# Mutating a nanobody against a Pyrobaculum DUF2283 domain-containing protein

Target sequence: MVRRVQYDPEADILYILLREGPVEDTIEAGEDVFIELDEKGEVIGIEIWRASNVLESITQTIAARIRQELAR

Starting nanobody (VHH): EVQLVESGGGVVQPGRSLRLSCAASGFTFSSYSMHWVRQAPGKGLEWIGNINKGGSTNYNPSLKSLVTISRDDSTNTLYLQMNSLRAEDTAIYYCAKGDSSSPFRHLQNQGAYWGKGTLVTVSS

The two are predicted to dock like this:
Amino acid sequence: MVRRVQYDPEADILYILLREGPVEDTIEAGEDVFIELDEKGEVIGIEIWRASNVLESITQTIAARIRQELAR
Amino acid sequence: EVQLVESGGGVVQPGRSLRLSCAASGFTFSSYSMHWVRQAPGKGLEWIGNINKGGSTNYNPSLKSLVTISRDDSTNTLYLQMNSLRAEDTAIYYCAKGDSSSPFRHLQNQGAYWGKGTLVTVSS
Repeated sequence: MVRRVQYDPEADILYILLREGPVEDTIEAGEDVFIELDEKGEVIGIEIWRASNVLESITQTIAARIRQELAR
Repeated sequence: EVQLVESGGGVVQPGRSLRLSCAASGFTFSSYSMHWVRQAPGKGLEWIGNINKGGSTNYNPSLKSLVTISRDDSTNTLYLQMNSLRAEDTAIYYCAKGDSSSPFRHLQNQGAYWGKGTLVTVSS
């Protein structure tokens, strides 16, 4: 369950908090993704770095879809 | 008291490499995640990476190919190796003792223990 979603525009990080608590360890889960873990190895949060690249791709896809529908 | 002293900064030419050091005292160095952060003139803080107490590292994805962080727990020293330096790498480089291994939380918690920084200028 997502408890909070935050975007830091200066750092370009989209942060998704799944569980309250201290972070014991952080691991790379992908090129731009960190997973925060508690002391038991359960996920606390997800950090998506360079998040504007993801958002730009989504925006471009939506614009292309709208353009296709207008051409019908 | 916690003290962090960065060294190794200076003027370097573009394309060169530079190794920064951070001497730590006043706490059990081996028990903490340590972070490198930089601030370019007129810019906000940029997280470079960290090294966990077990030696695993996390890097800012934009810098990952250019930097390497290491630690020597026997000498209480943190290192930052930077390669292929560019003009945009000009900044004050700080080492920091973090509250956690989390990059995002570290950026939110700017009042943690920080050194005075060492200036790196990349210029012809």

The site on this DUF2283 protein was a set of strands and adjoining loops, mixing acidic residues (E24, D25, E28, E36, E47) with hydrophobic ones (I13, Y15, V23, F34, W49). In the starting model, the binder's CDR2 met target E24 to T26, its framework residues W47, N60 and P61 leaned on target W49, and its CDR3 residues S101 to F104 stretched from target D25 across to Y15.

All structures and binding outcomes here are computational predictions, and none comes from an experiment. Numbering runs sequentially along each chain and follows no antibody scheme. Each trial was built on and compared with the reference, meaning the best design up to that point. Mutations always refer to the binder.

## CDR positions outside the contact surface

Trial 1, S33A+G98S+H106S+Q110E, ranked about level with the starting design, which remained the reference. None of these positions, one in CDR1 and the rest in CDR3, held a steady target contact before or after. Binder S101 gained a backbone hydrogen bond with target V23, and binder P103 reached target F34, without any net benefit.

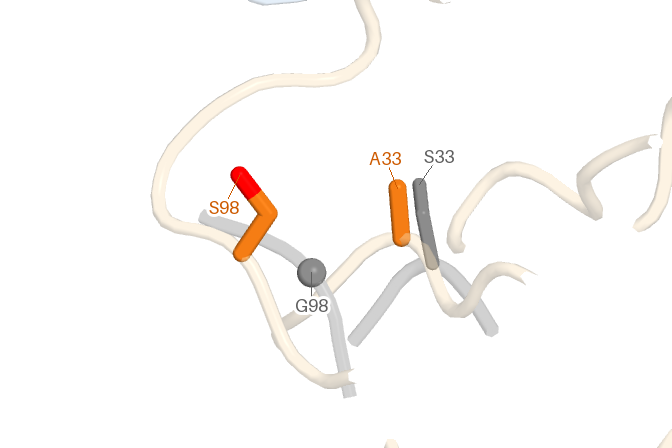
S33A and G98S, with old side chains gray and new ones orange; target residues, blue in close-ups, are too distant to appear here. The close-ups each come from a single predicted structure, whose polar contacts are dashed; a bond that most other predictions lack is treated as absent in the text.

Trial 2, H106Q, was predicted to strengthen binding and became the reference. Neither histidine nor glutamine at this CDR3 position engaged the target consistently, so the contacts did not explain the gain.

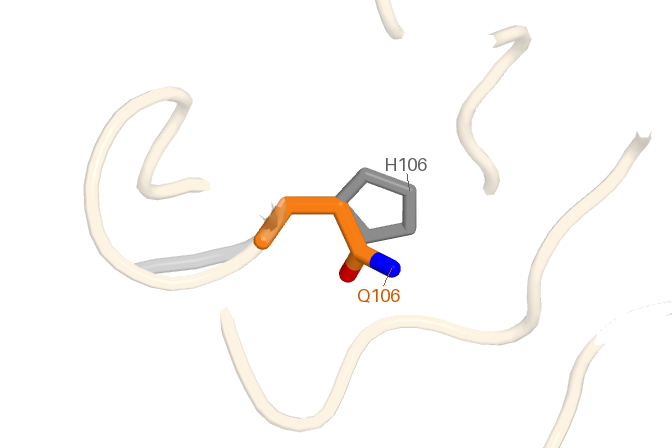
H106Q, with no target residue near enough to draw.

Trial 3, G54S, left the ranking essentially unchanged and was not kept. Serine added a small polar side chain to CDR2 but, like the glycine, found no lasting partner on the target.

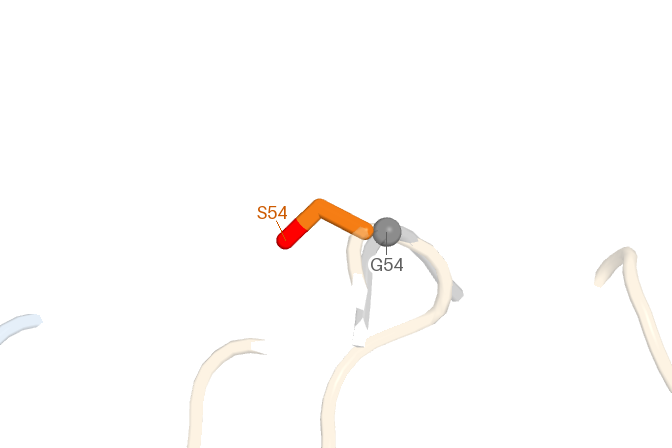
G54S, with no target residue within drawing range.

## CDR3 across the target's strands

Trial 4, S100I+P103R+L107S+Q108N, ranked far lower. In the reference, binder S100 rested on target V23 and binder P103 sat against target T26, E47 and W49, while the other two positions only grazed the surface. The variant could not be placed reliably. A long, charged arginine may have fitted poorly in the proline's space, but no single mutation could be blamed.

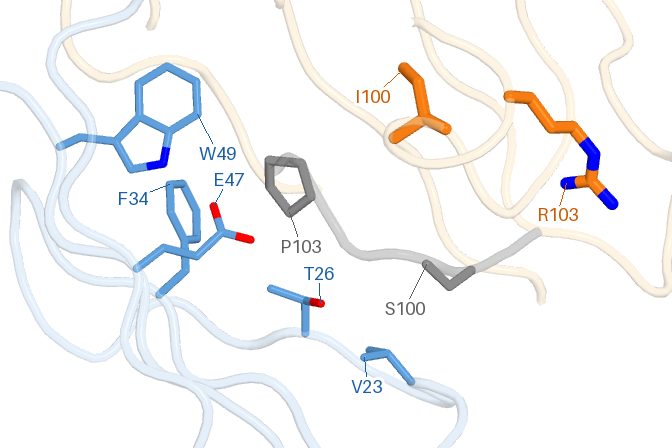
P103R and S100I laid onto the earlier design's pose, with target V23, T26, F34, E47 and W49.

Trial 5, S101T+S102Y+L107Y, was predicted to weaken binding greatly. Binder S101 had hydrogen-bonded to the backbone and side chain of target T26, and binder S102 to target E36 and E47. No dependable binding geometry emerged for the variant. Serine offers a hydroxyl with very little bulk, so crowding of this polar network was a plausible cause, although L107Y at the rim may have contributed.

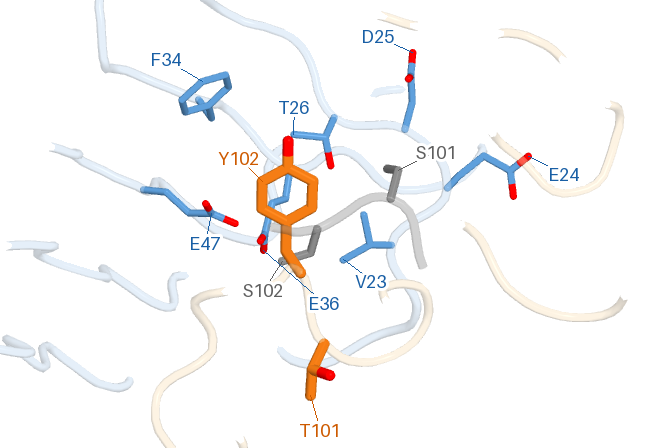
S102Y and S101T beside target V23, E24, D25, T26, F34, E36 and E47.

In trial 6, P103A alone ranked lower. Alanine kept the contact with target W49 and formed a backbone hydrogen bond to target E47, something proline cannot donate because it lacks an amide hydrogen. However, the ring's packing against target T26 and E47 disappeared, and binder W47 lost target F34. In this background the new bond apparently did not repay the lost packing.

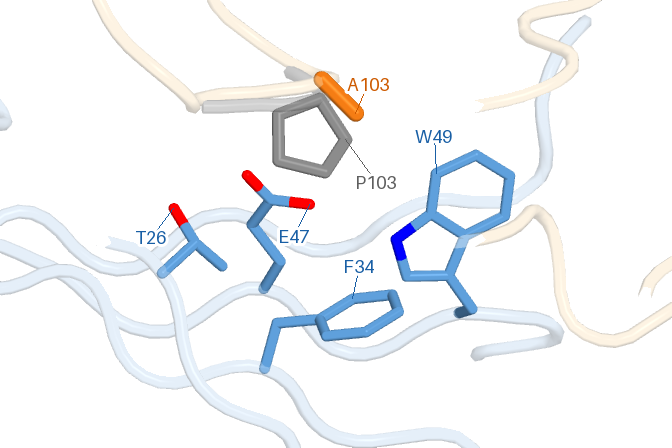
P103A among target T26, F34, E47 and W49.

Trial 7, S56R+P103G+L107F, also ranked lower. In CDR2, R56 turned a marginal contact with target D25 into a salt bridge and lay against target I27. Binder G103 bonded through its backbone to target E47 but supplied none of the proline's packing, and binder F107 only brushed target W49. Binder W47 and S101 lost contacts too. Losses at the centre may have outweighed the new charge pair.

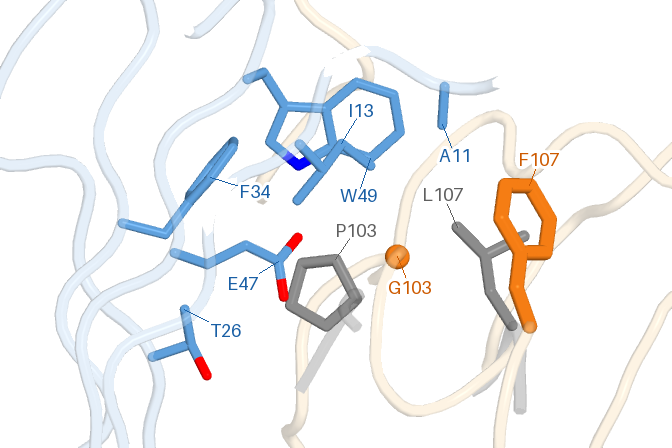
P103G and L107F with target A11, I13, T26, F34, E47 and W49.

## CDR2 and CDR3 around target D25 and T26

Trial 8 combined S56T+S101D+N109I+Q110F and ranked far below the reference. Of these binder positions, only S101 had been closely engaged, at target D25 and T26, and the variant gave no trustworthy complex. Repulsion between the new aspartate and target D25 was a tempting explanation, but four simultaneous mutations could not establish it.

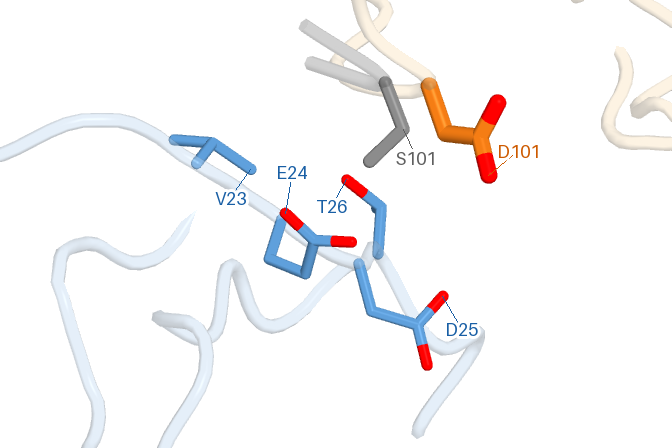
S101D next to target V23, E24, D25 and T26.

Trial 9, N58H, was predicted to weaken binding. The CDR2 histidine preserved the hydrogen bond to the backbone of target T26 and the contact with target F34. Its other packing moved from target T26 to E28, where it added a hydrogen bond, while binder S101 came away from target D25. The extra polar contact seemingly counted for less than the fit it disturbed.

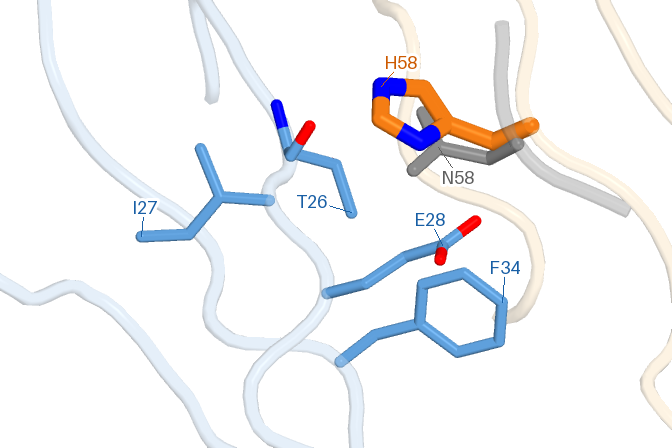
N58H facing target T26, I27, E28 and F34.

With Y59W+S101F+P103T+F104I, trial 10 ranked far lower. Binder Y59 had been peripheral, but the other mutations removed the S101 hydroxyl, the P103 ring and the F104 aromatic group, which had lain against target Q6, I13, Y15 and E47. The variant's placement was too uncertain to interpret. Probably too much of the contacting loop had changed at once.

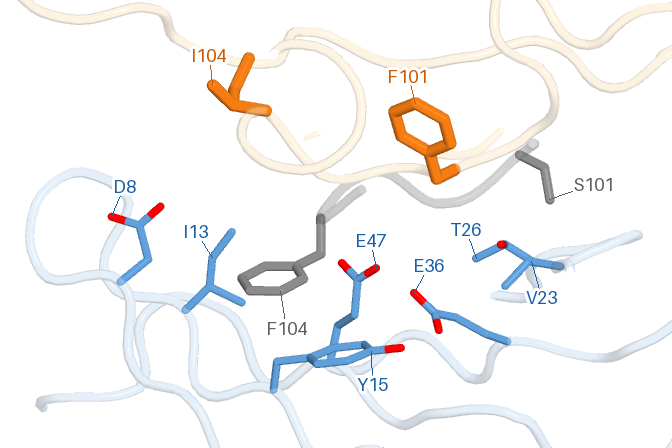
S101F and F104I superimposed on the earlier design's pose, with target D8, I13, Y15, V23, T26, E36 and E47.

Trial 11, G54S+N58H+S101D, ranked higher, and all three mutations joined H106Q in the reference. Binder H58 again bonded to target E28 and the T26 backbone, while binder S54 had no steady partner. Binder D101 retained hydrogen bonds to target T26 and nestled against both T26 and D25, despite sharing the latter's charge. Some contacts vanished, including the bond from binder N52 to target D25, so the gain had no obvious structural explanation.

G54S alone had been neutral, N58H alone unfavorable, and S101D part of a set that ranked far lower. Their effects appeared to depend on context, and because S101D was never tried alone, the credit belonged to the combination.

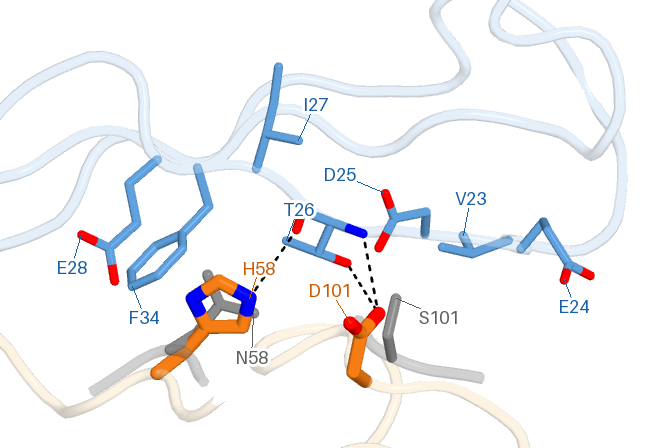
S101D and N58H along target V23, E24, D25, T26, I27, E28 and F34.

## CDR3 at target E47 and W49, and the surrounding loops

Trial 12, S102T, was predicted to weaken binding sharply. Binder S102 had fitted against target V23 and E36 while hydrogen-bonding to E36 and E47. Threonine kept the hydroxyl and added only a methyl group, yet the variant had no reliable docked position. This suggested a polar site too tight for a branched side chain, consistent with the tyrosine-containing variant of trial 5.

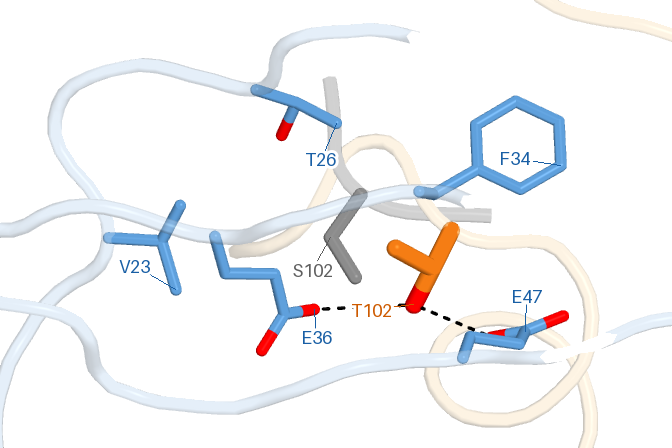
S102T surrounded by target V23, T26, F34, E36 and E47.

Trial 13 repeated P103A on the updated reference and ranked far lower. Alanine again touched target W49 and bonded to E47, but gave up the proline's packing against target F34 and E47. Binder H58 lost its bond to target E28 and its contact with F34. Gains elsewhere, including a salt bridge from binder R105 to target E36, evidently did not compensate.

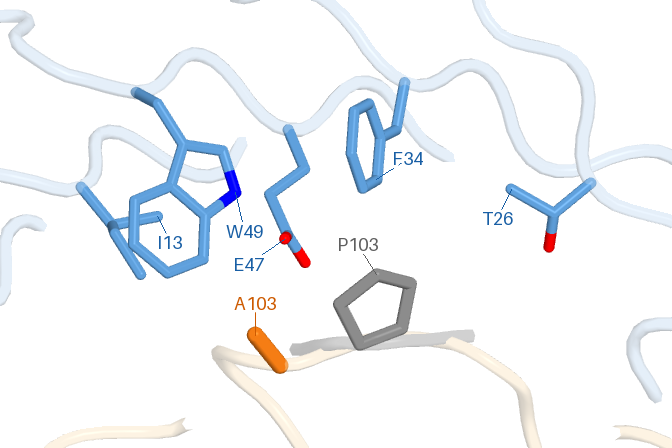
P103A with target I13, T26, F34, E47 and W49.

Trial 14, F29I+T57R+P103A, likewise fell far down the ranking. Binder position 29 in CDR1 had no steady target contact, position 57 in CDR2 still only skimmed target E28, and A103 made the same exchange as before. This time binder H58 lost its bond to the backbone of target T26. The two added mutations did not rescue the alanine variant.

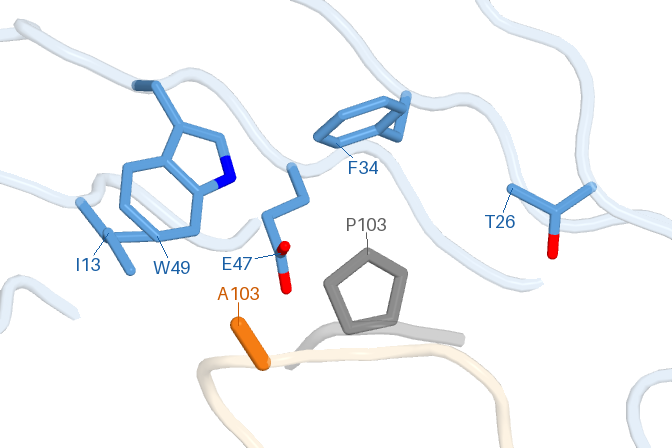
P103A in the triple mutant, near target I13, T26, F34, E47 and W49.

In trial 15, F29I by itself was predicted to weaken binding. Neither side chain held on to the target, so the effect was presumably indirect, perhaps through loop packing. Binder D101 exchanged a side-chain hydrogen bond to target T26 for a backbone one and lost its packing there, and binder S102 no longer pressed against target E36.

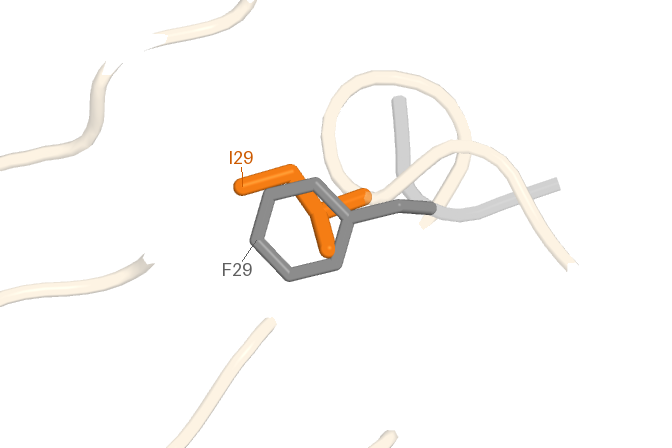
F29I, with no target residue close enough to show.

Trial 16, F29I+T57R+G98S+P103A, ranked higher, and all four mutations were carried forward. Binder I29 and S98 had no steady target contact, R57 stayed marginal, and A103 again met target E47 and W49. CDR2 engaged more closely: N52 regained its bond to target D25, K53 settled against target E24, and S54 bonded to the E24 backbone. Some packing was lost, including that of binder P61 with target D32.

The only difference from trial 14 was G98S, which isolated it as decisive in this background. Replacing a flexible glycine near the base of CDR3 may have favored a loop shape that suited A103. The benefit did not look general, since the set containing G98S in trial 1 had been neutral.

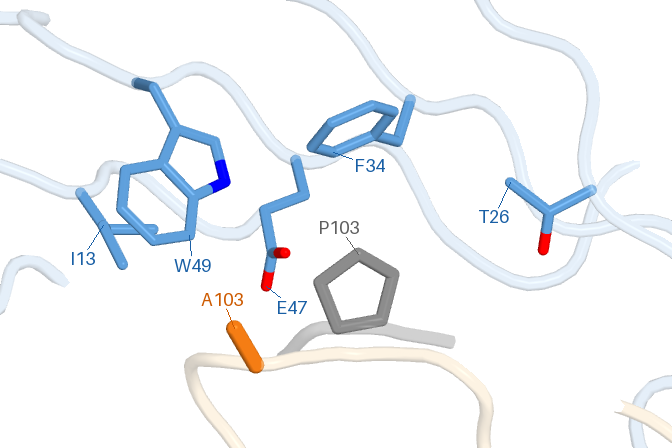
P103A in the quadruple mutant, near target I13, T26, F34, E47 and W49.

## The polar contacts and the patch at target I13 and Y15

Trial 17, N52R+D101N+A103V, ranked far lower. All three binder positions had been engaged: N52 with target D25, D101 with target V23, T26 and E36, and A103 with target E47 and W49. The variant yielded no convincing complex. Arginine might seem suited to an acidic surface, but its bulk, the valine's branching or the altered bonding at position 101 could each have spoiled the fit.

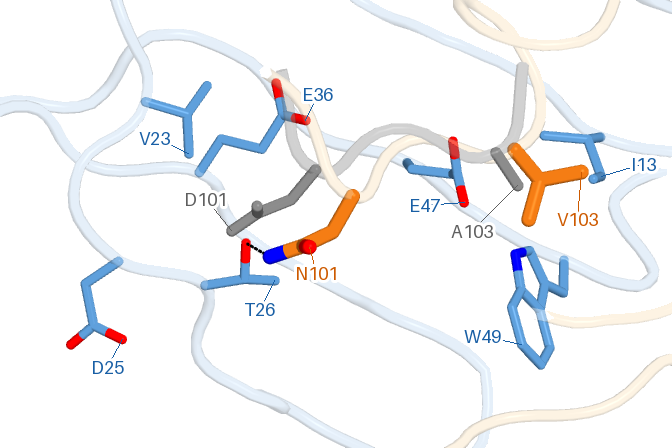
D101N and A103V with target I13, V23, D25, T26, E36, E47 and W49.

For trial 18, H58N+D99W+L107W, the prediction was much weaker binding. Binder H58 had bonded to target T26 and E28, and binder D99 had paired backbone to backbone with target V23, while L107 lay at the rim. No reliable arrangement was found for the variant. Two bulky tryptophans may have distorted CDR3, though their effect could not be separated from the reversion at position 58.

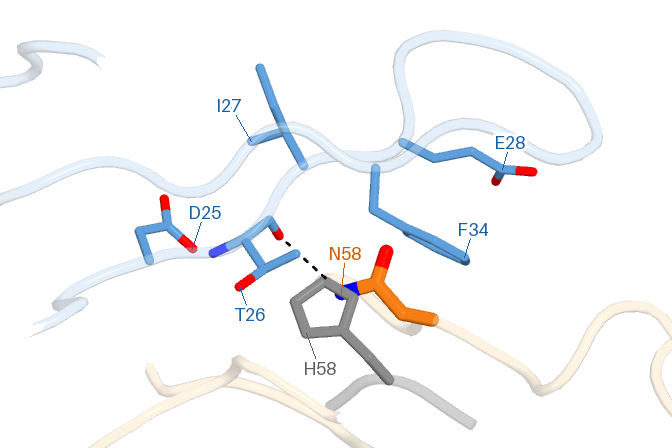
H58N beside target D25, T26, I27, E28 and F34.

Trial 19, S100D+F104N+L107V, ranked far lower. Binder F104 had covered target Q6, Y7, D8, I13 and Y15, whereas N104 touched only target W49 in a shifted pose. Binder position 100 left target E36 for P22 and V23, V107 had no steady contact, and CDR2 lost its hydrogen bond from N52 to target D25 and its salt bridge from K53 to target E24. A small amide probably could not replace the aromatic surface, although F104N was not tested alone.

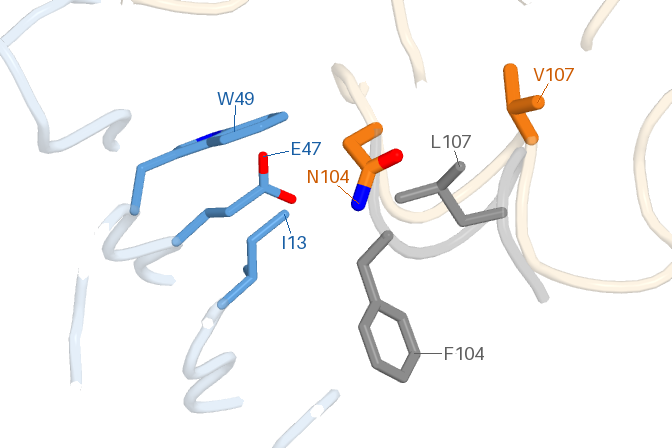
F104N and L107V, with the old binder laid onto the new pose beside target I13, E47 and W49.

## What this target wants from a binder

The best design came from trial 16 and ranked far higher than the start, with a confidently predicted interface. It carried F29I+G54S+T57R+N58H+G98S+S101D+P103A+H106Q.

Final sequence: EVQLVESGGGVVQPGRSLRLSCAASGFTISSYSMHWVRQAPGKGLEWIGNINKSGSRHYNPSLKSLVTISRDDSTNTLYLQMNSLRAEDTAIYYCAKSDSDSAFRQLQNQGAYWGKGTLVTVSS

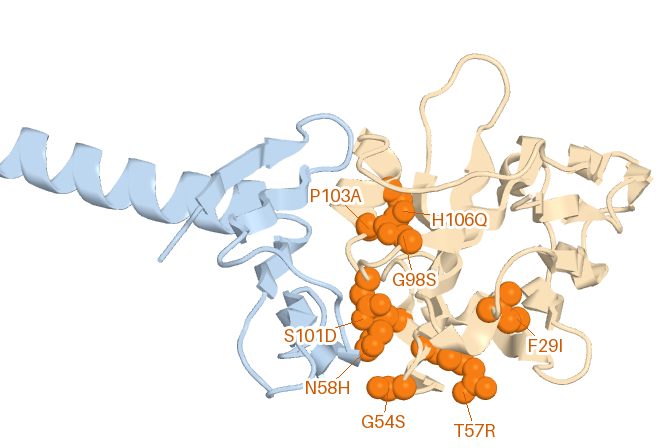
The whole final complex, with the target pale blue, the binder pale orange and side chains that differ from the start as orange spheres.

The predictions favored a CDR3 with compact residues followed by an aromatic one. Binder position 101 suited a short hydrogen-bonding side chain for target T26, either serine or, in combination, aspartate. Position 102 favored serine beside target E36 and E47. Position 103 favored proline against target W49, with alanine ranking higher only alongside I29, R57 and S98. Binder F104 covered the target's I13 and Y15 patch, though the evidence for keeping it came from contacts and combined mutations.

In CDR2, the preferred design lined target E24 to E28 with polar side chains at N52, K53, S54, S56 and H58. The framework added packing from W47, N60 and P61 around target W49, and a salt bridge from K64 to target E28.

The predictions disfavored even one extra methyl at binder position 102, as well as combinations that put bulky residues into positions 99 to 103 or removed the ring at 104. An added salt bridge did not guarantee a higher rank. They favored preserving the close fit of CDR3 and judging mutations in combination, including those at positions with no steady contact to the target.